# Fitting a nanobody to the strands of a DUF1876 protein

The target was a DUF1876 domain-containing protein from Actinomycetes: MTDSPRKPKEWTVGVAVDEHEDQTRATAWLVWDERDVTGVGLARRNPKDEDVPVIGDELAVARALSDLARQLLAVTARDIEGVTHEHVASLE

The starting binder was a nanobody (VHH): QLQLVESGGGLVQAGGSLRLSCTASGSAYLMGWFRQGPGKEREFVAVILVSSGLTYYVDSVKGRFTISRDNAKNTLYLQMNSLKSEDTAVYYCAAGTDSSGFTFYWGKGTRVTVSS

Predicted starting complex, target first:
Amino acid sequence: MTDSPRKPKEWTVGVAVDEHEDQTRATAWLVWDERDVTGVGLARRNPKDEDVPVIGDELAVARALSDLARQLLAVTARDIEGVTHEHVASLE
Amino acid sequence: QLQLVESGGGLVQAGGSLRLSCTASGSAYLMGWFRQGPGKEREFVAVILVSSGLTYYVDSVKGRFTISRDNAKNTLYLQMNSLKSEDTAVYYCAAGTDSSGFTFYWGKGTRVTVSS
Repeated sequence: MTDSPRKPKEWTVGVAVDEHEDQTRATAWLVWDERDVTGVGLARRNPKDEDVPVIGDELAVARALSDLARQLLAVTARDIEGVTHEHVASLE
Repeated sequence: QLQLVESGGGLVQAGGSLRLSCTASGSAYLMGWFRQGPGKEREFVAVILVSSGLTYYVDSVKGRFTISRDNAKNTLYLQMNSLKSEDTAVYYCAAGTDSSGFTFYWGKGTRVTVSS
């Protein structure tokens, strides 16, 4: 007789995109166990980028998600230090 | 350090309405509401981009909840209409600022209970 399978955890990342005159800012967030991380990505508007604002959106979002991932690794490093009592510089 | 104070929670019957408030001690570029129901993970509800006024909602509240902000009072609102029992939760105000680093500032929460 097998045990019931573990319930999978679901984590949801939210991303908000804010288009400004000079740049696009994307903010990403992840919230779990009453903790959170955020990441921010910026994309400058090139004056020669005529009517293709989606490129700025994509770049800003990609940078925000990359930044969010890096911040989550930093949280993990701090959690490991709390268990081992040894410094963890980076998990990249 | 940004301080966020929620208010407006309470007991309400299903189908009813409630308005939550969150007063911030300083400025933010993004403010929002999250909620945590009994035995559940904290989940995103709604967010407003302060400069543009653009808003985003989780699908389950679209058409029923409205997020807004009074810039002069530095106060965030959540108008909750057509409340359902699954909306029962502690509602938390959150803010992203240039000074928050890589995290949100959070309020202590205000409880909303929707009875059938």

The site lay mostly across the target's β-strands, taking in Ala16 to Asp18, Arg25 to Val31 and Asp36 to Val40, with Asp67 and Gln71 on a nearby helix. Numbering is sequential along each chain and follows no antibody scheme.

All structures and outcomes here were computed, not measured, with each mutation judged by how a model scored the predicted interface. Every mutant was compared with its parent, the best design up to that point.

## The CDR3 loop beside target Thr38

The predicted effect of F104M was strongly negative. Binder Phe104 had rested against target Trp29, Asp36 and Thr38, with a backbone hydrogen bond to Asp36. The mutant could not be placed reliably, suggesting that a flexible hydrophobic chain was a poor substitute for a flat ring.

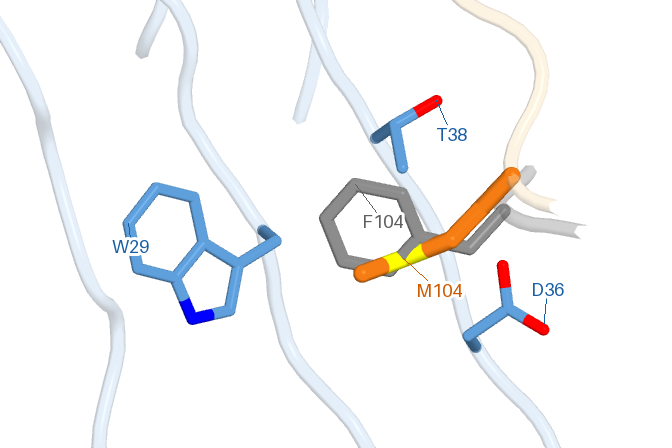
F104M, with the old side chain in gray, the new one in orange, and target Trp29, Asp36 and Thr38 in blue. The close-ups each come from a single predicted structure, whose polar contacts are dashed; some don't hold up in repeat predictions, and the text doesn't count them.

F102N came out ahead in the prediction and became the parent. Binder Phe102 had paired backbones with target Thr38 and leaned on Gln71. Asparagine kept these contacts and added hydrogen bonds to Asp67, Gln71 and the Thr38 backbone. Its amide probably suited this polar corner well enough to outweigh a bond lost elsewhere, between binder Ser51 and target Asp18.

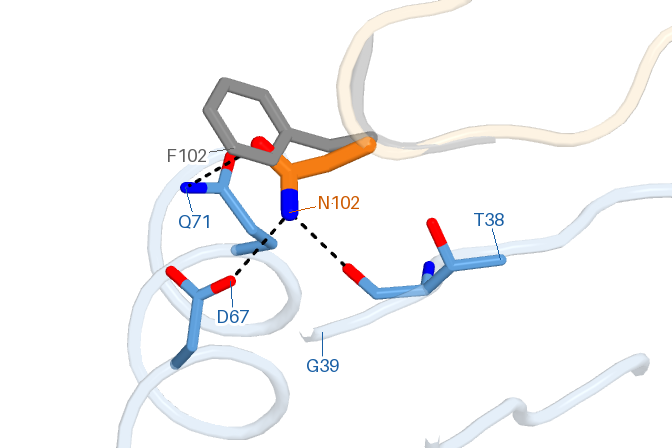
F102N beside target Thr38, Gly39, Asp67 and Gln71.

## Across the strands, from target Ala16 to Thr38

Y56V was predicted to bind much worse. In the parent, Tyr56 lay against target Ala16 and hydrogen-bonded to the backbone of Val17. Valine is short and has no hydroxyl, and no dependable complex emerged.

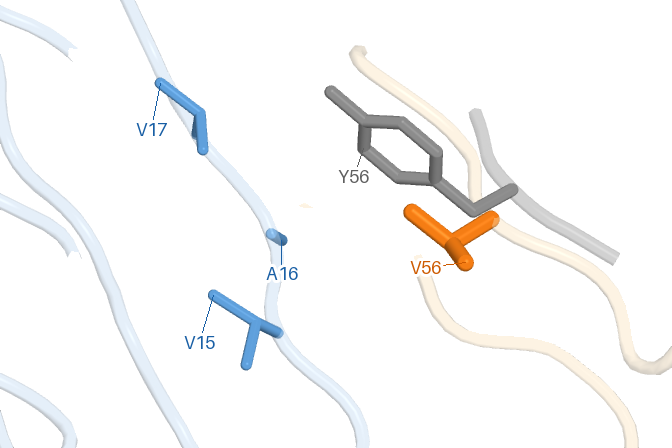
Y56V near target Val15, Ala16 and Val17.

L49G was far inferior by the score. Binder Leu49 had touched target Asp18, whereas glycine left the docking uncertain. Removing the side chain probably sacrificed surface contact and may have loosened the backbone.

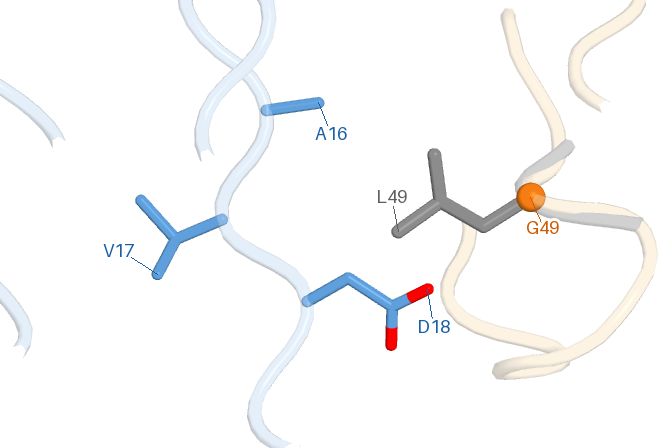
L49G laid onto the parent's pose, with target Ala16, Val17 and Asp18.

Y56L was computed to be highly unfavorable. Leucine is larger than valine, yet it too gave no convincing placement. Hydrophobic bulk apparently could not replace tyrosine's fit against target Ala16 and its bond to Val17.

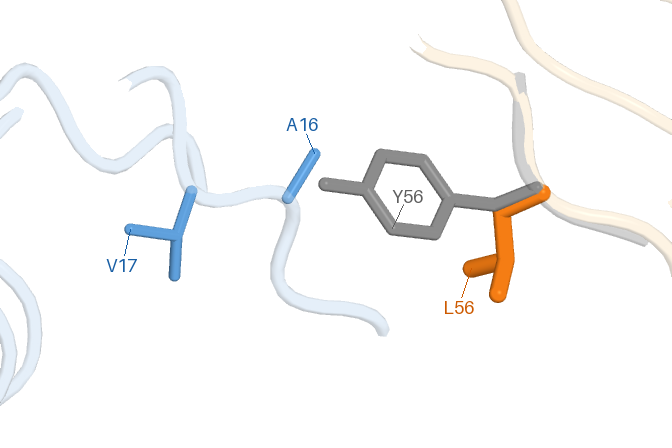
Y56L laid onto the parent's pose, with target Ala16 and Val17.

F104I fell far behind in the prediction. With the ring against target Trp29, Asp36 and Thr38 gone, the model could not settle on a complex. A branched aliphatic chain seemed no more able than methionine to fill that space.

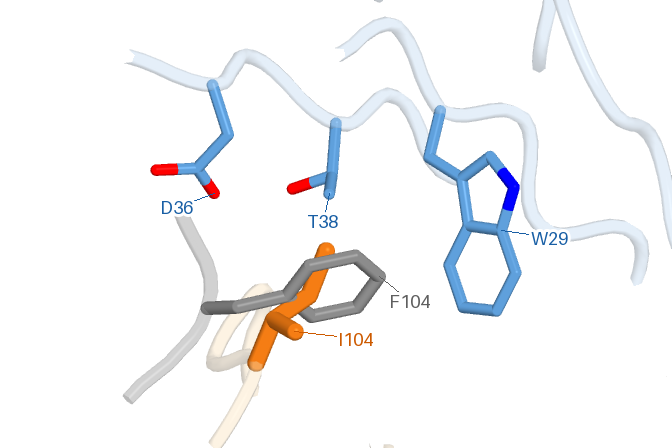
F104I beside target Trp29, Asp36 and Thr38.

L49F/D98E was superior by the score, and both mutations were carried forward. Where binder Leu49 had reached only target Asp18, Phe49 extended across Ala16, Val17 and Asp18. Binder Glu98 kept the salt bridge that aspartate had made with target Arg25. The ring's wider coverage is a plausible explanation, but neither mutation was tested alone.

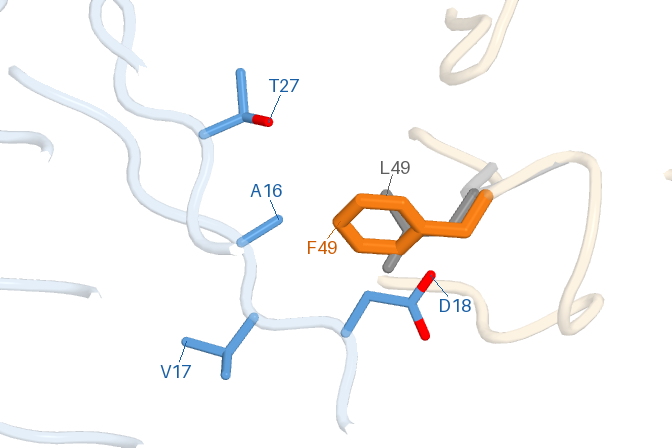
L49F with target Ala16, Val17, Asp18 and Thr27.

## Around target Thr27 and Thr38

L30I/E98D came out about level in the prediction, so the parent stayed. Binder Ile30 touched target Thr27 as leucine had, and Asp98 still paired with target Arg25. New hydrogen bonds, from binder Tyr29 to target Thr27 and from the binder's Asn102 backbone to target Thr38, brought no net advantage.

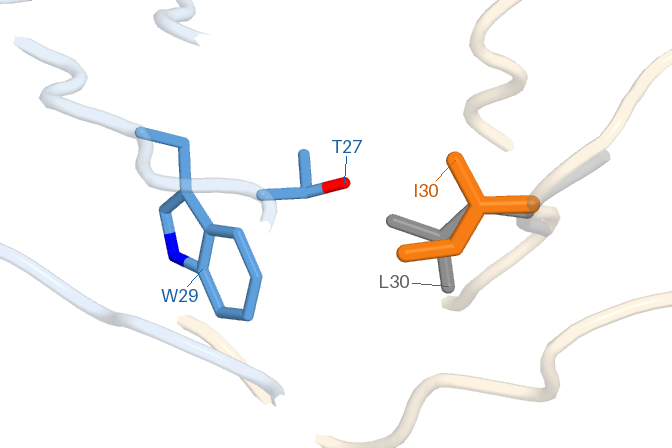
L30I near target Thr27 and Trp29.

G101P had a positive predicted effect and joined the parent. Binder Gly101 had only grazed target Thr38, while proline formed a backbone hydrogen bond to it. Binder Asn102 traded packing against Thr38 for another backbone bond, and binder Tyr29 gained a hydrogen bond to target Thr27. Proline restricts backbone motion, so it may have held the loop in a suitable shape.

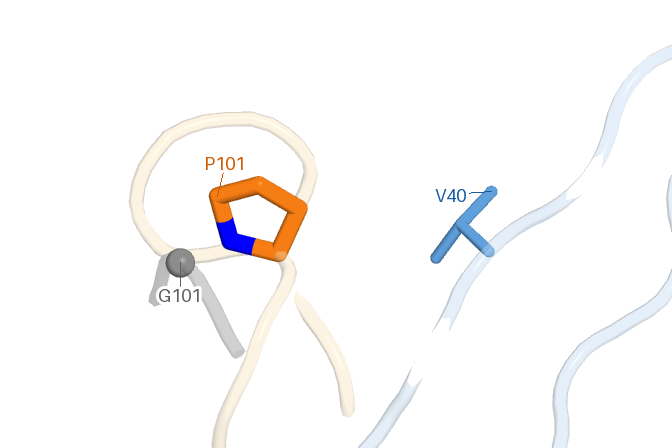
G101P with target Val40.

Y29F was predicted to bind worse. The binder's ring still rested on target Arg25, but the hydrogen bond to Thr27 disappeared. Because the two side chains differ only by a hydroxyl, that bond was probably useful.

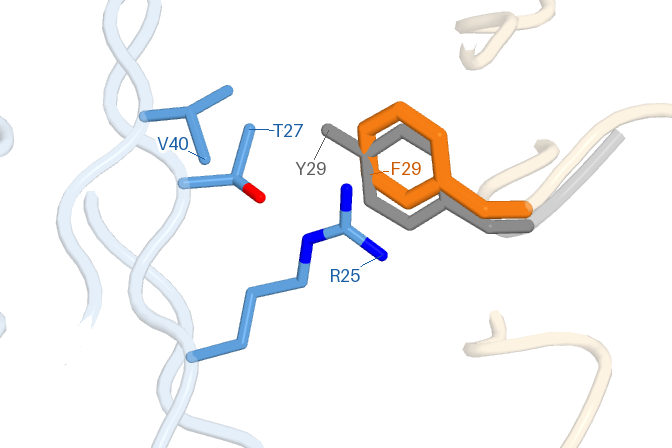
Y29F beside target Arg25, Thr27 and Val40.

## Charged and polar spots on the target

Y56S/E98L came out far behind in the prediction. It removed both the binder's tyrosine at target Ala16 and Val17 and the acid that paired with target Arg25, leaving no trustworthy pose. The earlier Tyr56 mutants suggest that losing the ring could have been enough, but the share due to E98L is unknown.

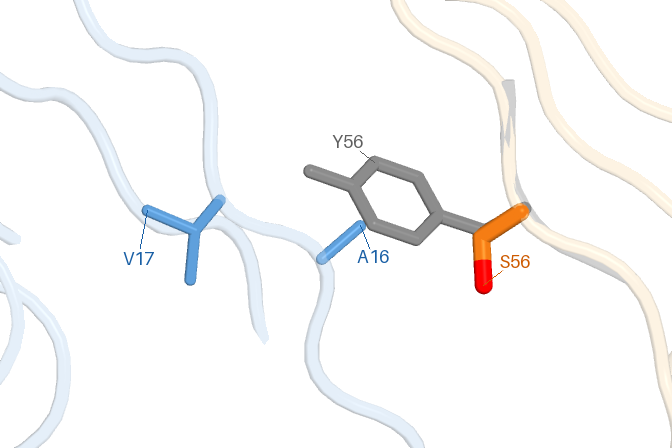
Y56S laid onto the parent's pose, with target Ala16 and Val17.

F104R was computed to be very unfavorable. Arginine made a salt bridge with target Asp36 and a hydrogen bond to Thr38, but phenylalanine's packing, including that on Trp29, was lost and the binder shifted. Binder Tyr29 lost its contact with target Arg25 and its bond to Thr27, Leu30 moved from target Thr27 to Trp29, and Glu41 approached the like-charged target Glu34. An attractive charge pair apparently could not pay for the disturbed fit.

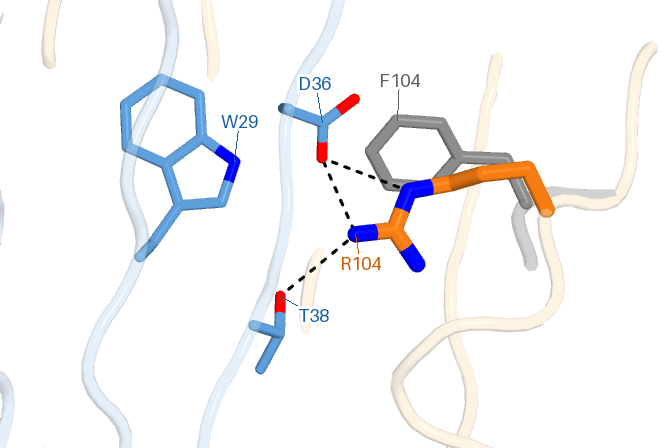
F104R, with the parent laid onto the new pose, beside target Trp29, Asp36 and Thr38.

S51G was essentially neutral by the score and was not kept. Binder Ser51 had only brushed target His20, and glycine made no consistent contact, so there was probably little to lose.

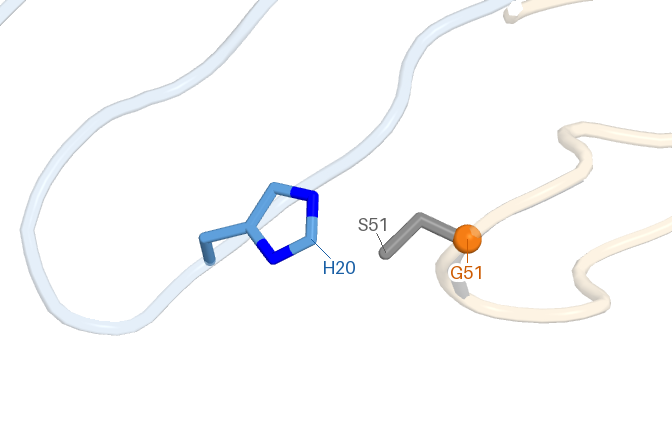
S51G near target His20.

## The surface around target Trp29

The predicted effect of L30S was negative. Binder Leu30 had sat against target Thr27, where the smaller, polar serine found no lasting contact. Binder Tyr29 switched its hydrogen bond from target Thr27 to Asp18, while binder Phe34 and Val47 lost touch with target Val31 and Trp29, respectively. Leucine may therefore have helped seat its neighbors.

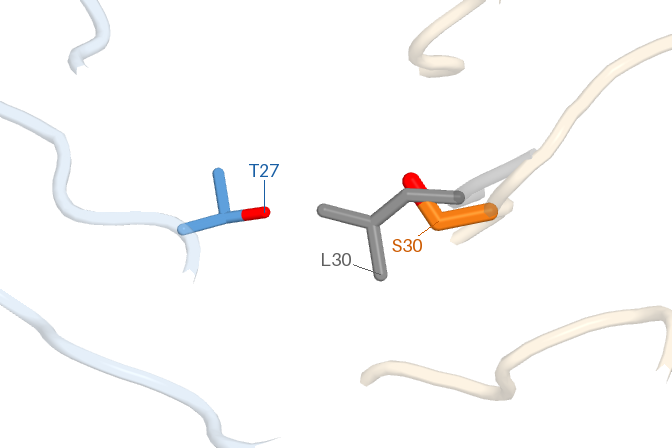
L30S beside target Thr27.

L30R was predicted to bind far worse. No reliable complex formed, perhaps because a long, charged side chain could not be accommodated where leucine had met target Thr27.

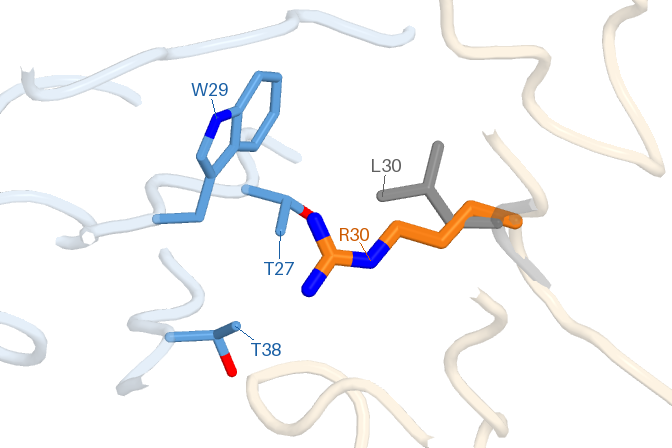
L30R laid onto the parent's pose, with target Thr27, Trp29 and Thr38.

F104Y was markedly inferior by the score. Although the ring remained, the binder's placement became uncertain. The space among target Trp29, Asp36 and Thr38 may have lacked room or a partner for the added hydroxyl.

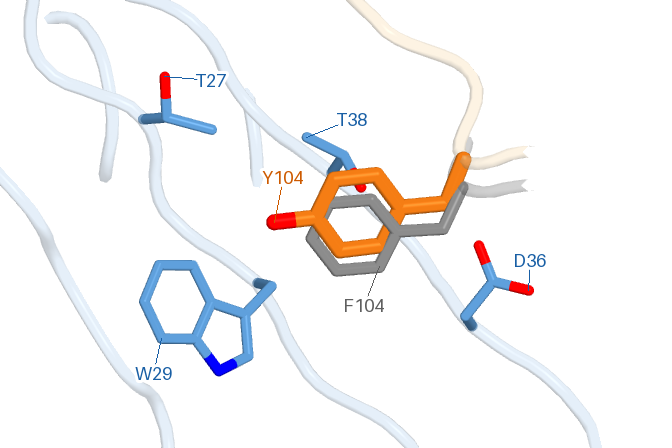
F104Y among target Thr27, Trp29, Asp36 and Thr38.

E98D/F104K had a large negative effect in the prediction. The parent's salt bridge to target Arg25 and ring contact with Trp29 gave way to an unresolved complex. Aspartate had been tolerated at binder position 98 before, making lysine the likelier cause, though the pair was not separated.

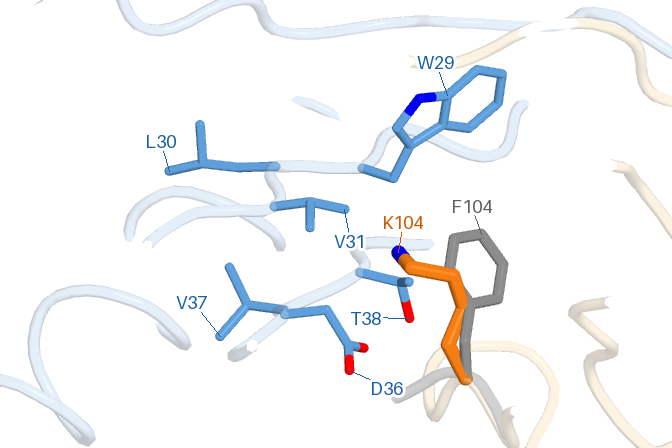
F104K laid onto the parent's pose, with target Trp29 to Val31 and Asp36 to Thr38.

V47Y/F104N was computed to be strongly unfavorable. Binder Val47 and Phe104 had both touched target Trp29, and the mutant could not be docked with confidence. Tyrosine may have crowded the tryptophan while asparagine left it uncovered, but their individual effects are unknown.

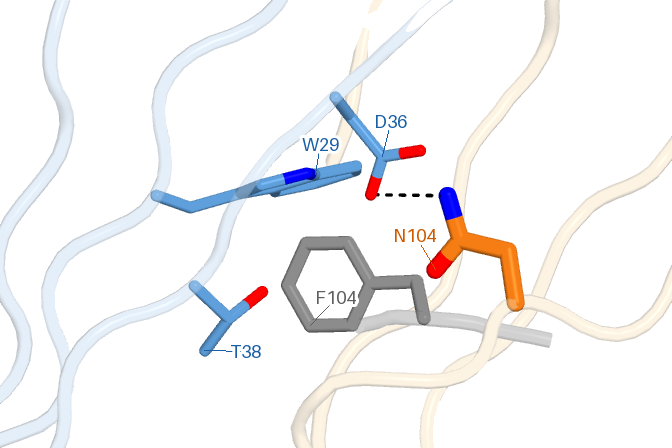
F104N beside target Trp29, Asp36 and Thr38.

## The whole interface

The best design overall carried L49F/D98E/G101P/F102N: QLQLVESGGGLVQAGGSLRLSCTASGSAYLMGWFRQGPGKEREFVAVIFVSSGLTYYVDSVKGRFTISRDNAKNTLYLQMNSLKSEDTAVYYCAAGTESSPNTFYWGKGTRVTVSS

It came out far ahead of the start in the prediction, with a confidently modelled interface.

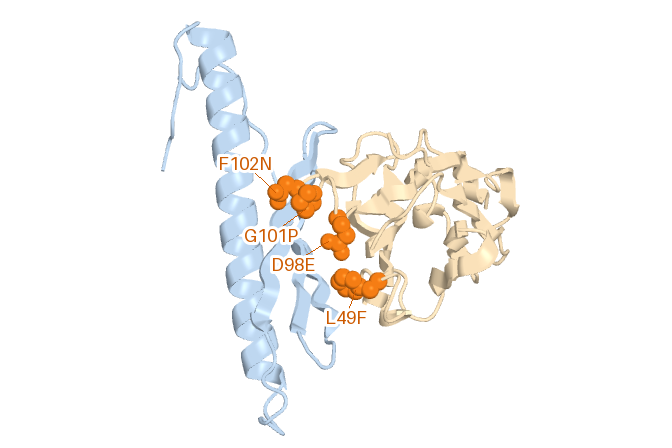
The final complex, with the target in pale blue, the binder in pale orange and side chains that differ from the start as orange spheres.

The predictions favored aromatic side chains laid across the target's strands. Binder position 104 called for phenylalanine against target Trp29, and position 56 for tyrosine along Ala16 and Val17. Phenylalanine suited binder position 49, while position 30 favored a medium-sized hydrophobic residue against target Thr27. Binder Phe34, Phe44 and Trp106 also covered the target's Trp29 and Val31 patch, but were never varied.

Around this core, the predictions favored well-placed polar groups: binder Tyr29 bonding to target Thr27, and Asn102 reaching target Thr38, Asp67 and Gln71, with Pro101 beside it. Either acid at binder position 98 could pair with target Arg25, and position 51 tolerated glycine. The changes to avoid, by these predictions, were replacing Phe104 even with tyrosine, removing the ring at 56 or the hydroxyl at 29, and putting glycine at 49 or a small polar or long charged residue at 30.